# A minibinder meets a cytochrome c

Our target is cytochrome c, mono- and diheme variants, from Thalassobaculum.

Target sequence: MSIEEADREDGNRPDDTVMRLGSEIYATQCAACHGPEGKGVPGMFATLAGSSLVHARNPTTLIRLVLDGARAVPTDRYPTPVAMPAFDWKLSDAELAATPSYVRNAFGNDAEAVSEEAVADIRGGE

Starting binder: HKKRKFNKEEIIELLLALFEMYQESEDEEYREYVKERAKALIKNNGFSPSDFSKEDFKDVIDDDNPGADDFADFMFELKELQ

Co-folded model of the target and the binder:
Amino acid sequence: MSIEEADREDGNRPDDTVMRLGSEIYATQCAACHGPEGKGVPGMFATLAGSSLVHARNPTTLIRLVLDGARAVPTDRYPTPVAMPAFDWKLSDAELAATPSYVRNAFGNDAEAVSEEAVADIRGGE
Amino acid sequence: HKKRKFNKEEIIELLLALFEMYQESEDEEYREYVKERAKALIKNNGFSPSDFSKEDFKDVIDDDNPGADDFADFMFELKELQ
């Protein structure tokens, strides 16, 4: 048992309302690439099940990736890469909190919920 | 101007995620693409690969993890291309 698991024995996990909202957004916005089971597509889309980034104690980097997306980098041997789109324009703070909360607790993952306040703080740093 | 650059710790977390994508595929073209993404991530945030030492990675991946040597090799390859 890790220290984090012991510290969160009575800890903050998403409630059913947050999980339902997150699952709905995941299905409509994410599952086309990452799959309904979070397995991604090797050679194209990252696996979310068991991902170190998804499980990070501090979810700031994950939140920023979802907000800002990731730029595609064409190469001579891989000229048409697929980018991770930015979601800052599309999702509210509540939706952005629910989505990574769901991902951090779906597919066999287990991590602390992402609060709406954490998302607002990161977005407000603009 | 809306998006602050990632700090060093955030970049290490993203590099580990890229390494995991690298490890999941046997496609050499995709593996090279992932390395190019890693180099771009470092450069676009104002760093060079030499800013990252093995000590920096200990907080992210345990020394006794079977993948630790492979992650170190991944990072070494990024340094060779600078």
């Amino acid at each position: 048992m890790s220290i984090e698991e012991a510290d969160r024995e009575d800890g903050n996990r998403p409630d059913d309302t947050v999980m339902r909202l997150g699952s709905e957004i995941y299905a409509t916005q994410c599952a086309a690439c990452h799959g309904p089971e979070g397995k991604g597509v090797p050679g194209m889309f990252a696996t979310l099940a068991g991902s170190s980034l998804v499980h990070a104690r501090n979810p700031t980097t994950l939140i920023r990736l979802v907000l800002d997306g990731a730029r595609a980098v064409p190469t001579d041997r891989y000229p048409t890469p697929v980018a991770m789109p930015a979601f800052d324009w599309k999702l509210s703070d509540a939706e952005l909190a629910a989505t990574p909360s769901y991902v951090r607790n779906a597919f066999g993952n287990d991590a602390e919920a992402v609060s709406e306040e954490a998302v607002a703080d990161i977005r407000g740093g603009e | 101007h809306k998006k602050r650059k990632f700090n060093k710790e955030e970049i290490i977390e993203l590099l580990l995620a890229l390494f995991e994508m690298y490890q999941e595929s046997e496609d050499e073209e995709y593996r090279e693409y992932v390395k190019e993404r890693a180099k771009a991530l470092i450069k676009n945030n104002g760093f060079s690969p030499s800013d990252f030492s093995k000590e920096d990675f200990k907080d992210v991946i345990d020394d006794d993890n079977p993948g630790a040597d492979d992650f170190a090799d991944f990072m070494f390859e990024l340094k060779e291309l600078q």

Every structure and outcome here is a computer prediction, and none is measured.

## The binder's N-terminal loop and two helices

We begin with K3Y+L16R+E32W, and the predicted consequence is weaker binding. The binder's Lys3 lies against target Asp68, whereas tyrosine finds no steady partner. Arg16 only grazes target Ser52, where leucine packs, and binder Ala17 loses target Leu53. Trp32 does reach target Thr75, but that apparently fails to compensate. We keep the starting design as our parent, the best so far.

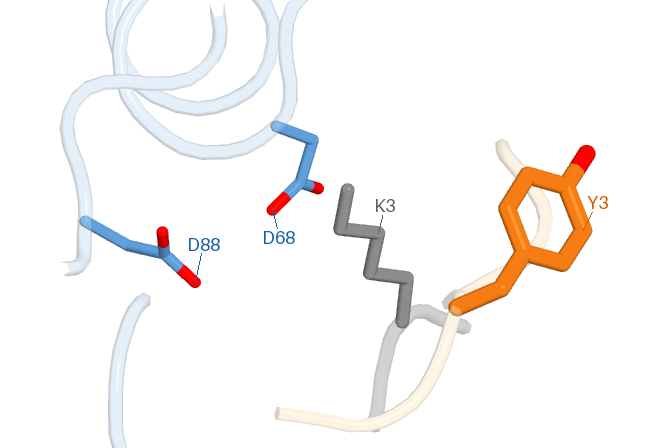
K3Y near target Asp68 and Asp88, with the old side chain gray, the new one orange and target residues blue. Each close-up shows one of several predicted models, with close polar atoms joined by dashes; the text goes by what most predictions agree on, which may be fewer bonds.

N44E leaves us with a stronger predicted binder. In the binder's second helix, Asn44 hardly reaches target Arg71, while the longer, negatively charged glutamate forms a salt bridge with it. Binder Arg37 also gains a hydrogen bond to that residue's backbone, so charge pairing may settle this whole patch. This variant becomes the parent.

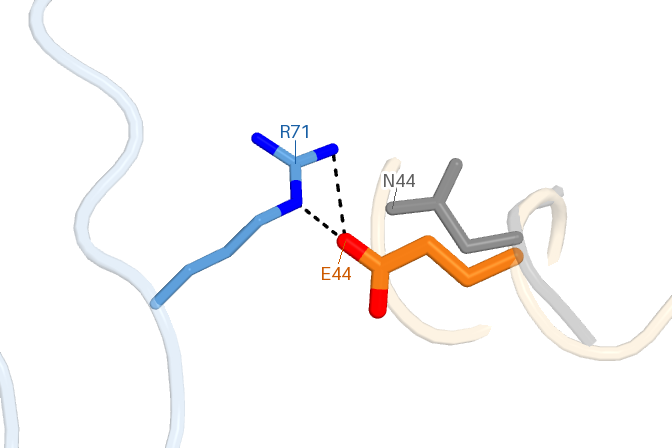
N44E beside target Arg71.

Once R4W+E28Q+Y30L is introduced, the modelled interaction weakens sharply. Trp4 still rests on target Arg64, but without the backbone hydrogen bond seen with Arg4. Neutral Gln28 gives up a salt bridge to target Arg77, and Leu30 keeps target Gly43 and Tyr78 but loses Met44. Any of these could matter, and we keep none of the mutations.

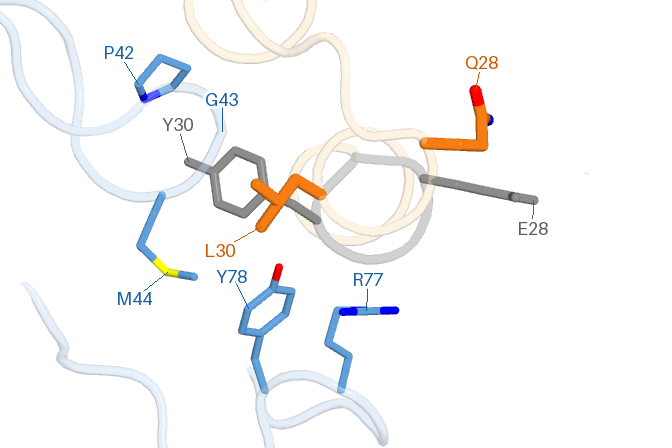
Y30L and E28Q with target Gly43, Met44, Arg77 and Tyr78.

The H1G+F6L+E28L variant's predicted affinity falls steeply, and the model cannot place it confidently. In the parent, His1 merely brushes target Asp68 and Asp88, Phe6 lies on target Arg64, and Glu28 pairs with target Arg77. Losing the ring or the charge seems likelier to hurt than losing histidine, but we cannot separate them.

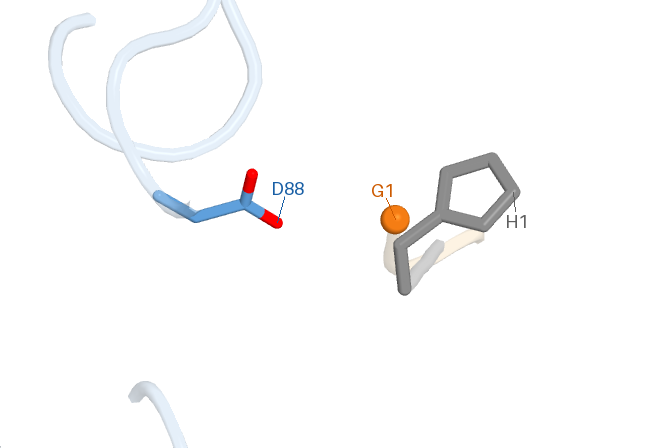
H1G near target Asp88.

Per the model, binding after R37N moves far below the parent's. The binder's Arg37 packs against target Arg71 and Val73 and hydrogen-bonds to the Arg71 backbone. Asparagine instead touches target Ala72 and bonds to the Val73 backbone, while binder Tyr33 loses its packing on Val73. Arginine's reach seems to matter along this loop, so it stays.

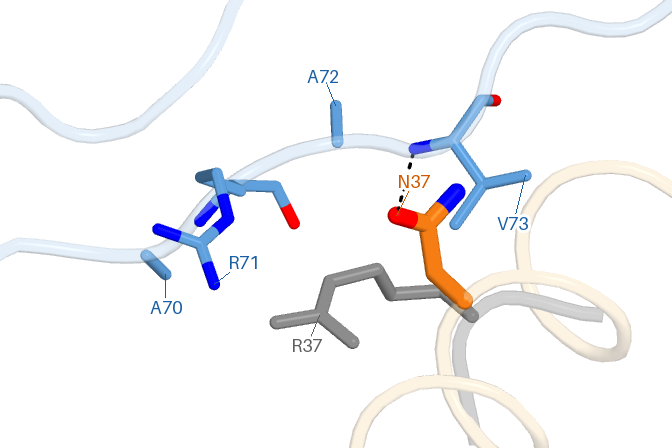
R37N beside target Ala70, Arg71, Ala72 and Val73.

For L16N+E20Y+E44D, the computed consequence is much weaker binding, with no reliable pose. The parent's Leu16 packs on target Ser52, and Glu20 hydrogen-bonds to both that serine's side chain and its backbone. A bulky tyrosine may not reproduce this, and the shorter Asp44 may struggle to reach target Arg71. The parent stands.

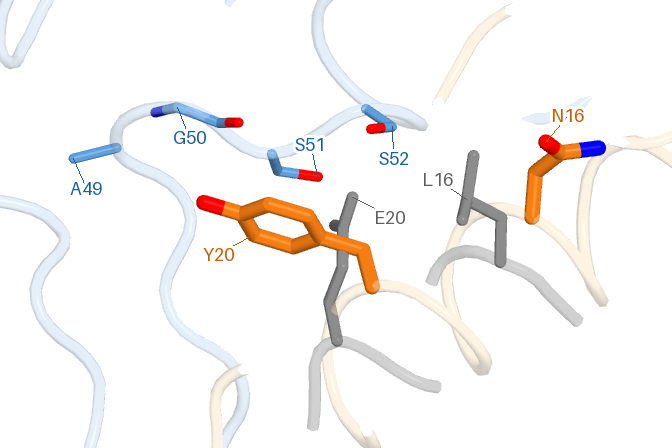
E20Y and L16N laid onto the earlier design's pose, near target Ser51 and Ser52.

## The target's acidic patch and the first helix

K2P+K3R+K5P leaves the binder stronger in the prediction. In this parent, Lys3 has no steady partner. Arg3 forms salt bridges with target Asp68, Asp88 and Glu126, packs on target Leu67, and hydrogen-bonds to the backbone of target Arg123. Its broad guanidinium group suits such a cluster of acids. The prolines add no contacts but might stiffen the loop, so arginine cannot take sole credit. We carry all three forward.

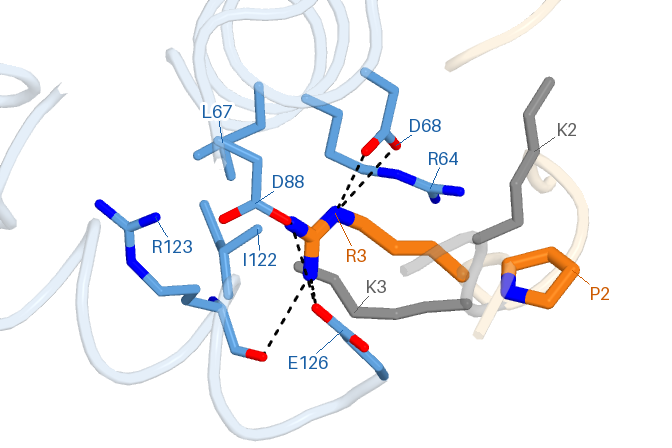
K3R and K2P with target Leu67, Asp68, Asp88, Arg123 and Glu126.

Once A17M is introduced, the predicted interaction persists essentially unaltered. In the binder's first helix, methionine keeps alanine's contact with target Leu53 and extends to Leu65. There is apparently room here, but little reward for filling it, and we keep alanine.

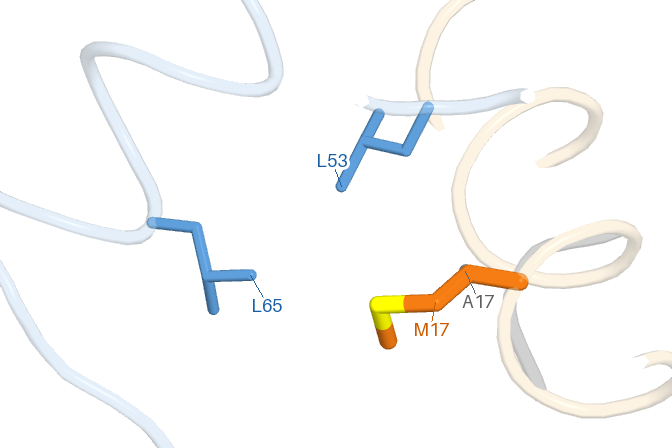
A17M with target Leu53 and Leu65.

The E24Q variant's modelled affinity holds about steady. Glutamate and glutamine both hydrogen-bond to target Thr47, which suggests that this neutral hydroxyl-bearing residue needs no charged partner. The parent is unchanged.

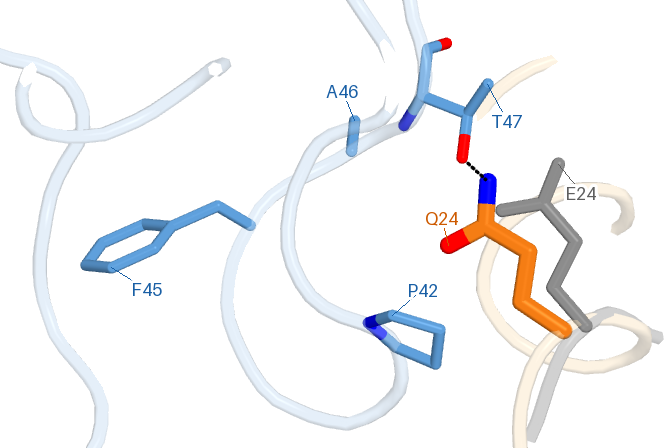
E24Q beside target Ala46 and Thr47.

Per the model, R3A+E13V+S25A sends binding sharply downward. Ala3 still touches target Asp68, but all of arginine's salt bridges vanish. Val13 trades a hydrogen bond to target Thr61 for added packing on target Leu53 and Ala56, and Ala25 loses only a faint touch on target Gly43. The lost polar contacts are the likeliest explanation, and we discard the variant.

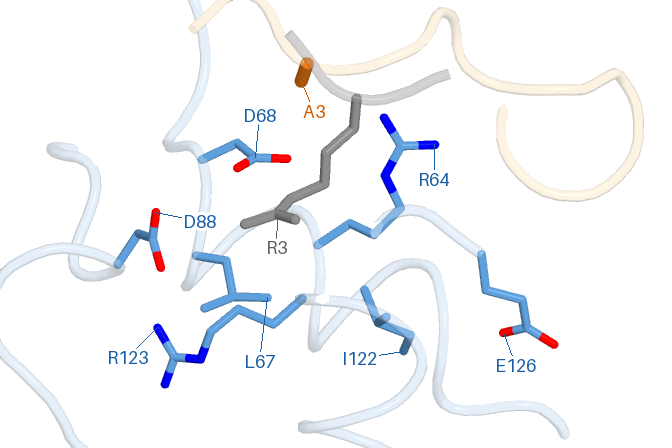
R3A with target Asp68, Asp88, Arg123 and Glu126.

## The target's loops and the Thr61–Arg64 helix

The predicted consequence of L14R+Y30G+Y33H is far weaker binding, without a trustworthy pose. In the parent, Leu14 packs on target Thr61, Tyr30 on target Gly43 and Tyr78, and Tyr33 on target Thr75, Tyr78 and Pro81. We have put a charge in place of a nonpolar contact, removed one ring and shrunk another, and glycine may also loosen the helix. None is kept.

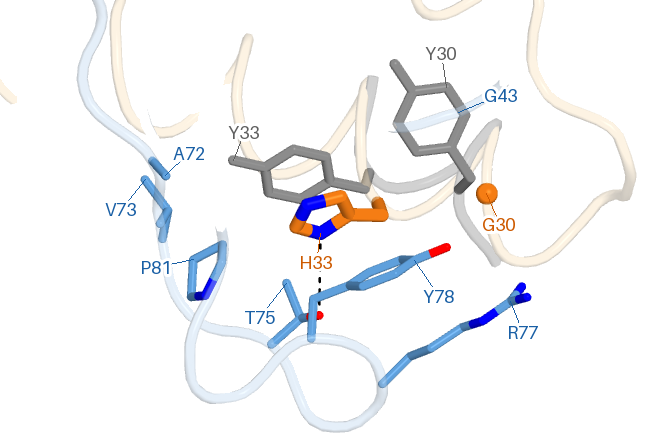
Y33H and Y30G with target Gly43, Thr75, Tyr78 and Pro81.

E13Q+E24Q+E29D leaves a binder predicted to be about as good as the parent. Both glutamines preserve their hydrogen bonds, to target Thr61 and Thr47 respectively. Asp29 adds a salt bridge to target Arg77, where Glu29 only packs, yet the set gains nothing overall, so we pass it over.

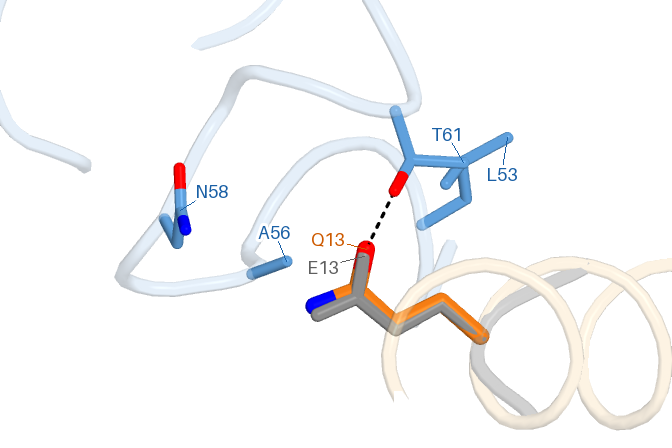
E13Q near target Leu53, Asn58 and Thr61.

Once F6M+E24W+Y30F is introduced, the computed interaction weakens greatly and the pose becomes uncertain. Met6 removes the ring lying on target Arg64, and Trp24 puts bulk where glutamate bonds to target Thr47. Phe30 removes only a hydroxyl, seemingly the mildest change, though this round cannot tell us. We stay with the parent.

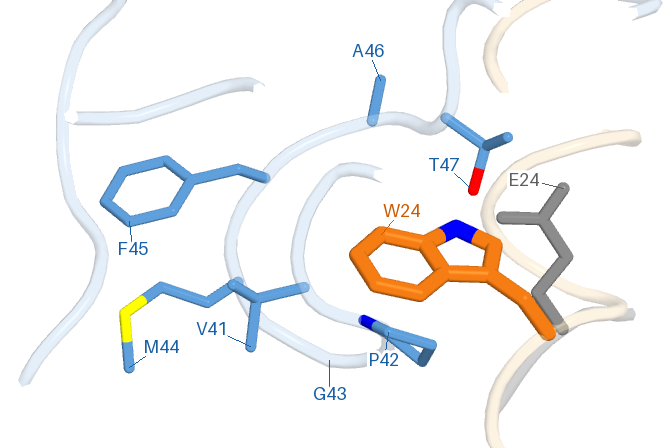
E24W laid onto the earlier design's pose, near target Phe45, Ala46 and Thr47.

The M21F variant's predicted affinity drops heavily. The binder's Met21 packs on target Ala46, and phenylalanine touches target Gly43, Met44 and Phe45 as well. So the contacts alone do not explain the loss. Perhaps a rigid ring fits this loop less comfortably than flexible methionine, which we retain.

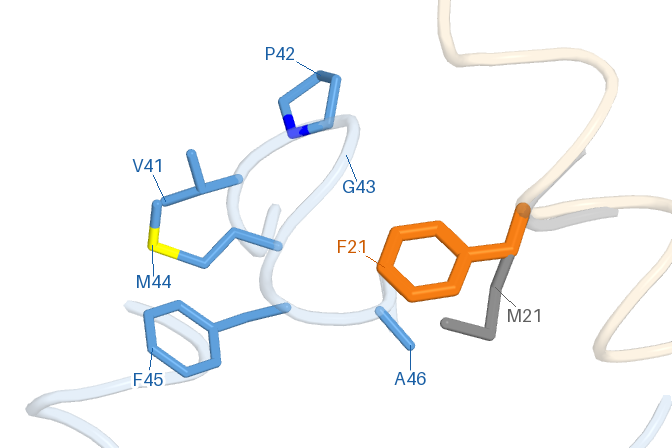
M21F against target Gly43, Met44, Phe45 and Ala46.

Per the model, binding after F6E moves a long way down, and no dependable pose emerges. You might expect glutamate to pair with target Arg64, but the parent's phenylalanine offers a flat face for arginine to lie against. Together with the leucine and methionine variants, this suggests that position 6 needs an aromatic ring. Phe6 remains.

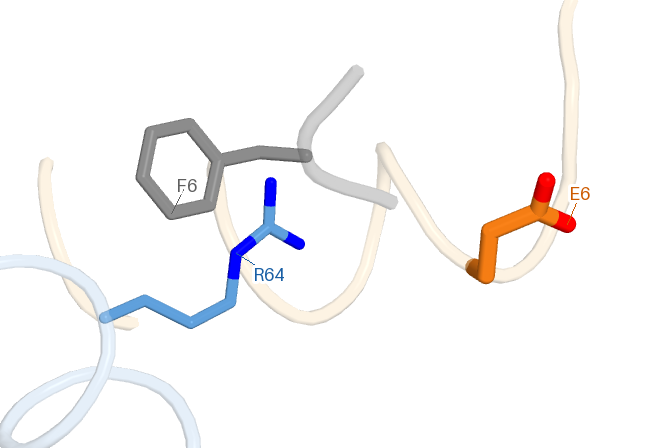
F6E laid onto the earlier design's pose, beside target Arg64.

For Y33V, the modelled consequence is greatly weakened binding. The binder's Tyr33 spans target Thr75, Tyr78 and Pro81 and hydrogen-bonds to the backbone of target Val73. Valine keeps only Tyr78. It is probably too short to cover this loop, so tyrosine stays.

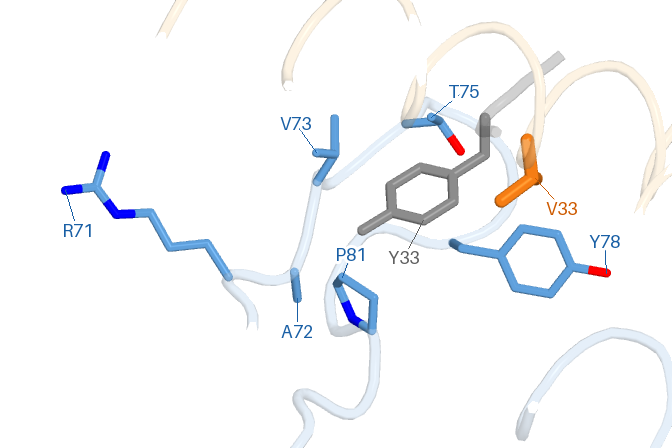
Y33V with target Val73, Thr75, Tyr78 and Pro81.

F6Y+E24Q+E36V leaves us with a stronger binder, by prediction. Tyr6 keeps a ring on target Arg64, Gln24 keeps the bond to target Thr47, and Val36 packs on target Thr75, where the parent's glutamate has no steady contact. Binder Glu32 also regains a salt bridge to target Arg77. Since E24Q alone makes little difference, the gain plausibly comes from Tyr6, Val36 or both. This is our new parent.

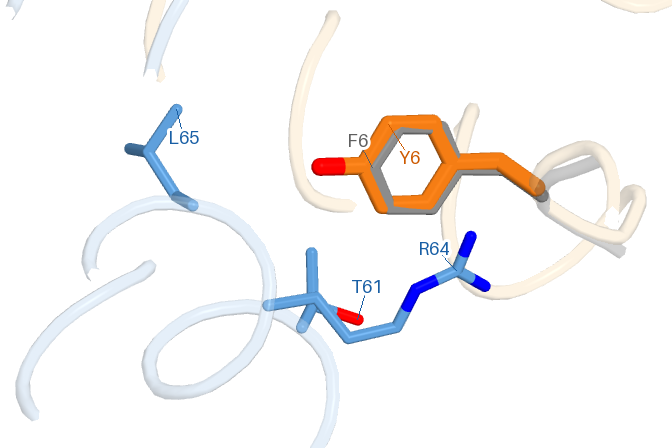
F6Y with target Thr61, Arg64 and Leu65.

Once Y30F is introduced, the predicted interaction stays much the same. Phenylalanine packs on target Gly43 and Tyr78 just as tyrosine does, so the hydroxyl looks dispensable. That points toward F6M or E24W as the cause of the earlier combined loss. We keep Tyr30.

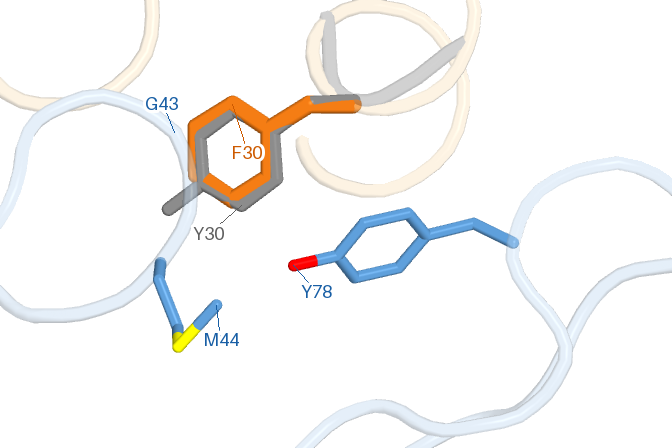
Y30F with target Gly43, Met44 and Tyr78.

## The whole interface

The best design carries K2P+K3R+K5P+F6Y+E24Q+E36V+N44E. It is predicted to bind far better than the start, with a confidently modelled interface.

Final binder: HPRRPYNKEEIIELLLALFEMYQQSEDEEYREYVKVRAKALIKENGFSPSDFSKEDFKDVIDDDNPGADDFADFMFELKELQ

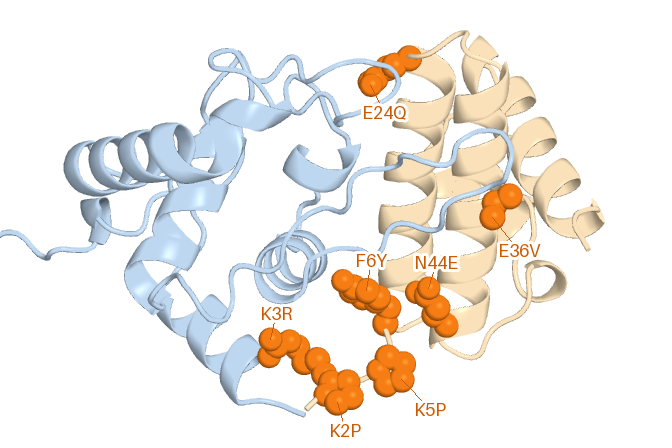
The final complex, with the target pale blue, the binder pale orange and side chains that differ from the start as orange spheres.

So what does this target want? The predictions favor complementary charges at particular sites: binder Arg3 among target Asp68 and Asp88, and binder Glu44 opposite target Arg71. They favor aromatic rings at binder position 6, against target Arg64, and at 30 and 33, around target Tyr78. Tyrosine or phenylalanine serves at 6 and 30, while 33 does best with tyrosine. Binder Arg37 supplies the length to follow the target's Arg71–Val73 loop, and Val36 beside target Thr75 may help.

Along the binder's first helix, the predictions favor hydrogen-bonding side chains facing the target's hydroxyls: glutamate or glutamine at 13 and 24, for Thr61 and Thr47. Glu20 and Leu16 at target Ser52 also seem worth keeping, though neither is tested alone.

The predictions argue against shortening binder residues 33 or 37, replacing the ring at 6 with an acid, or putting phenylalanine at 21. Stripping the charge from position 3 also looks risky. And extra contact is no guarantee: Met17 and Phe21 both touch more of the target, and neither improves predicted binding.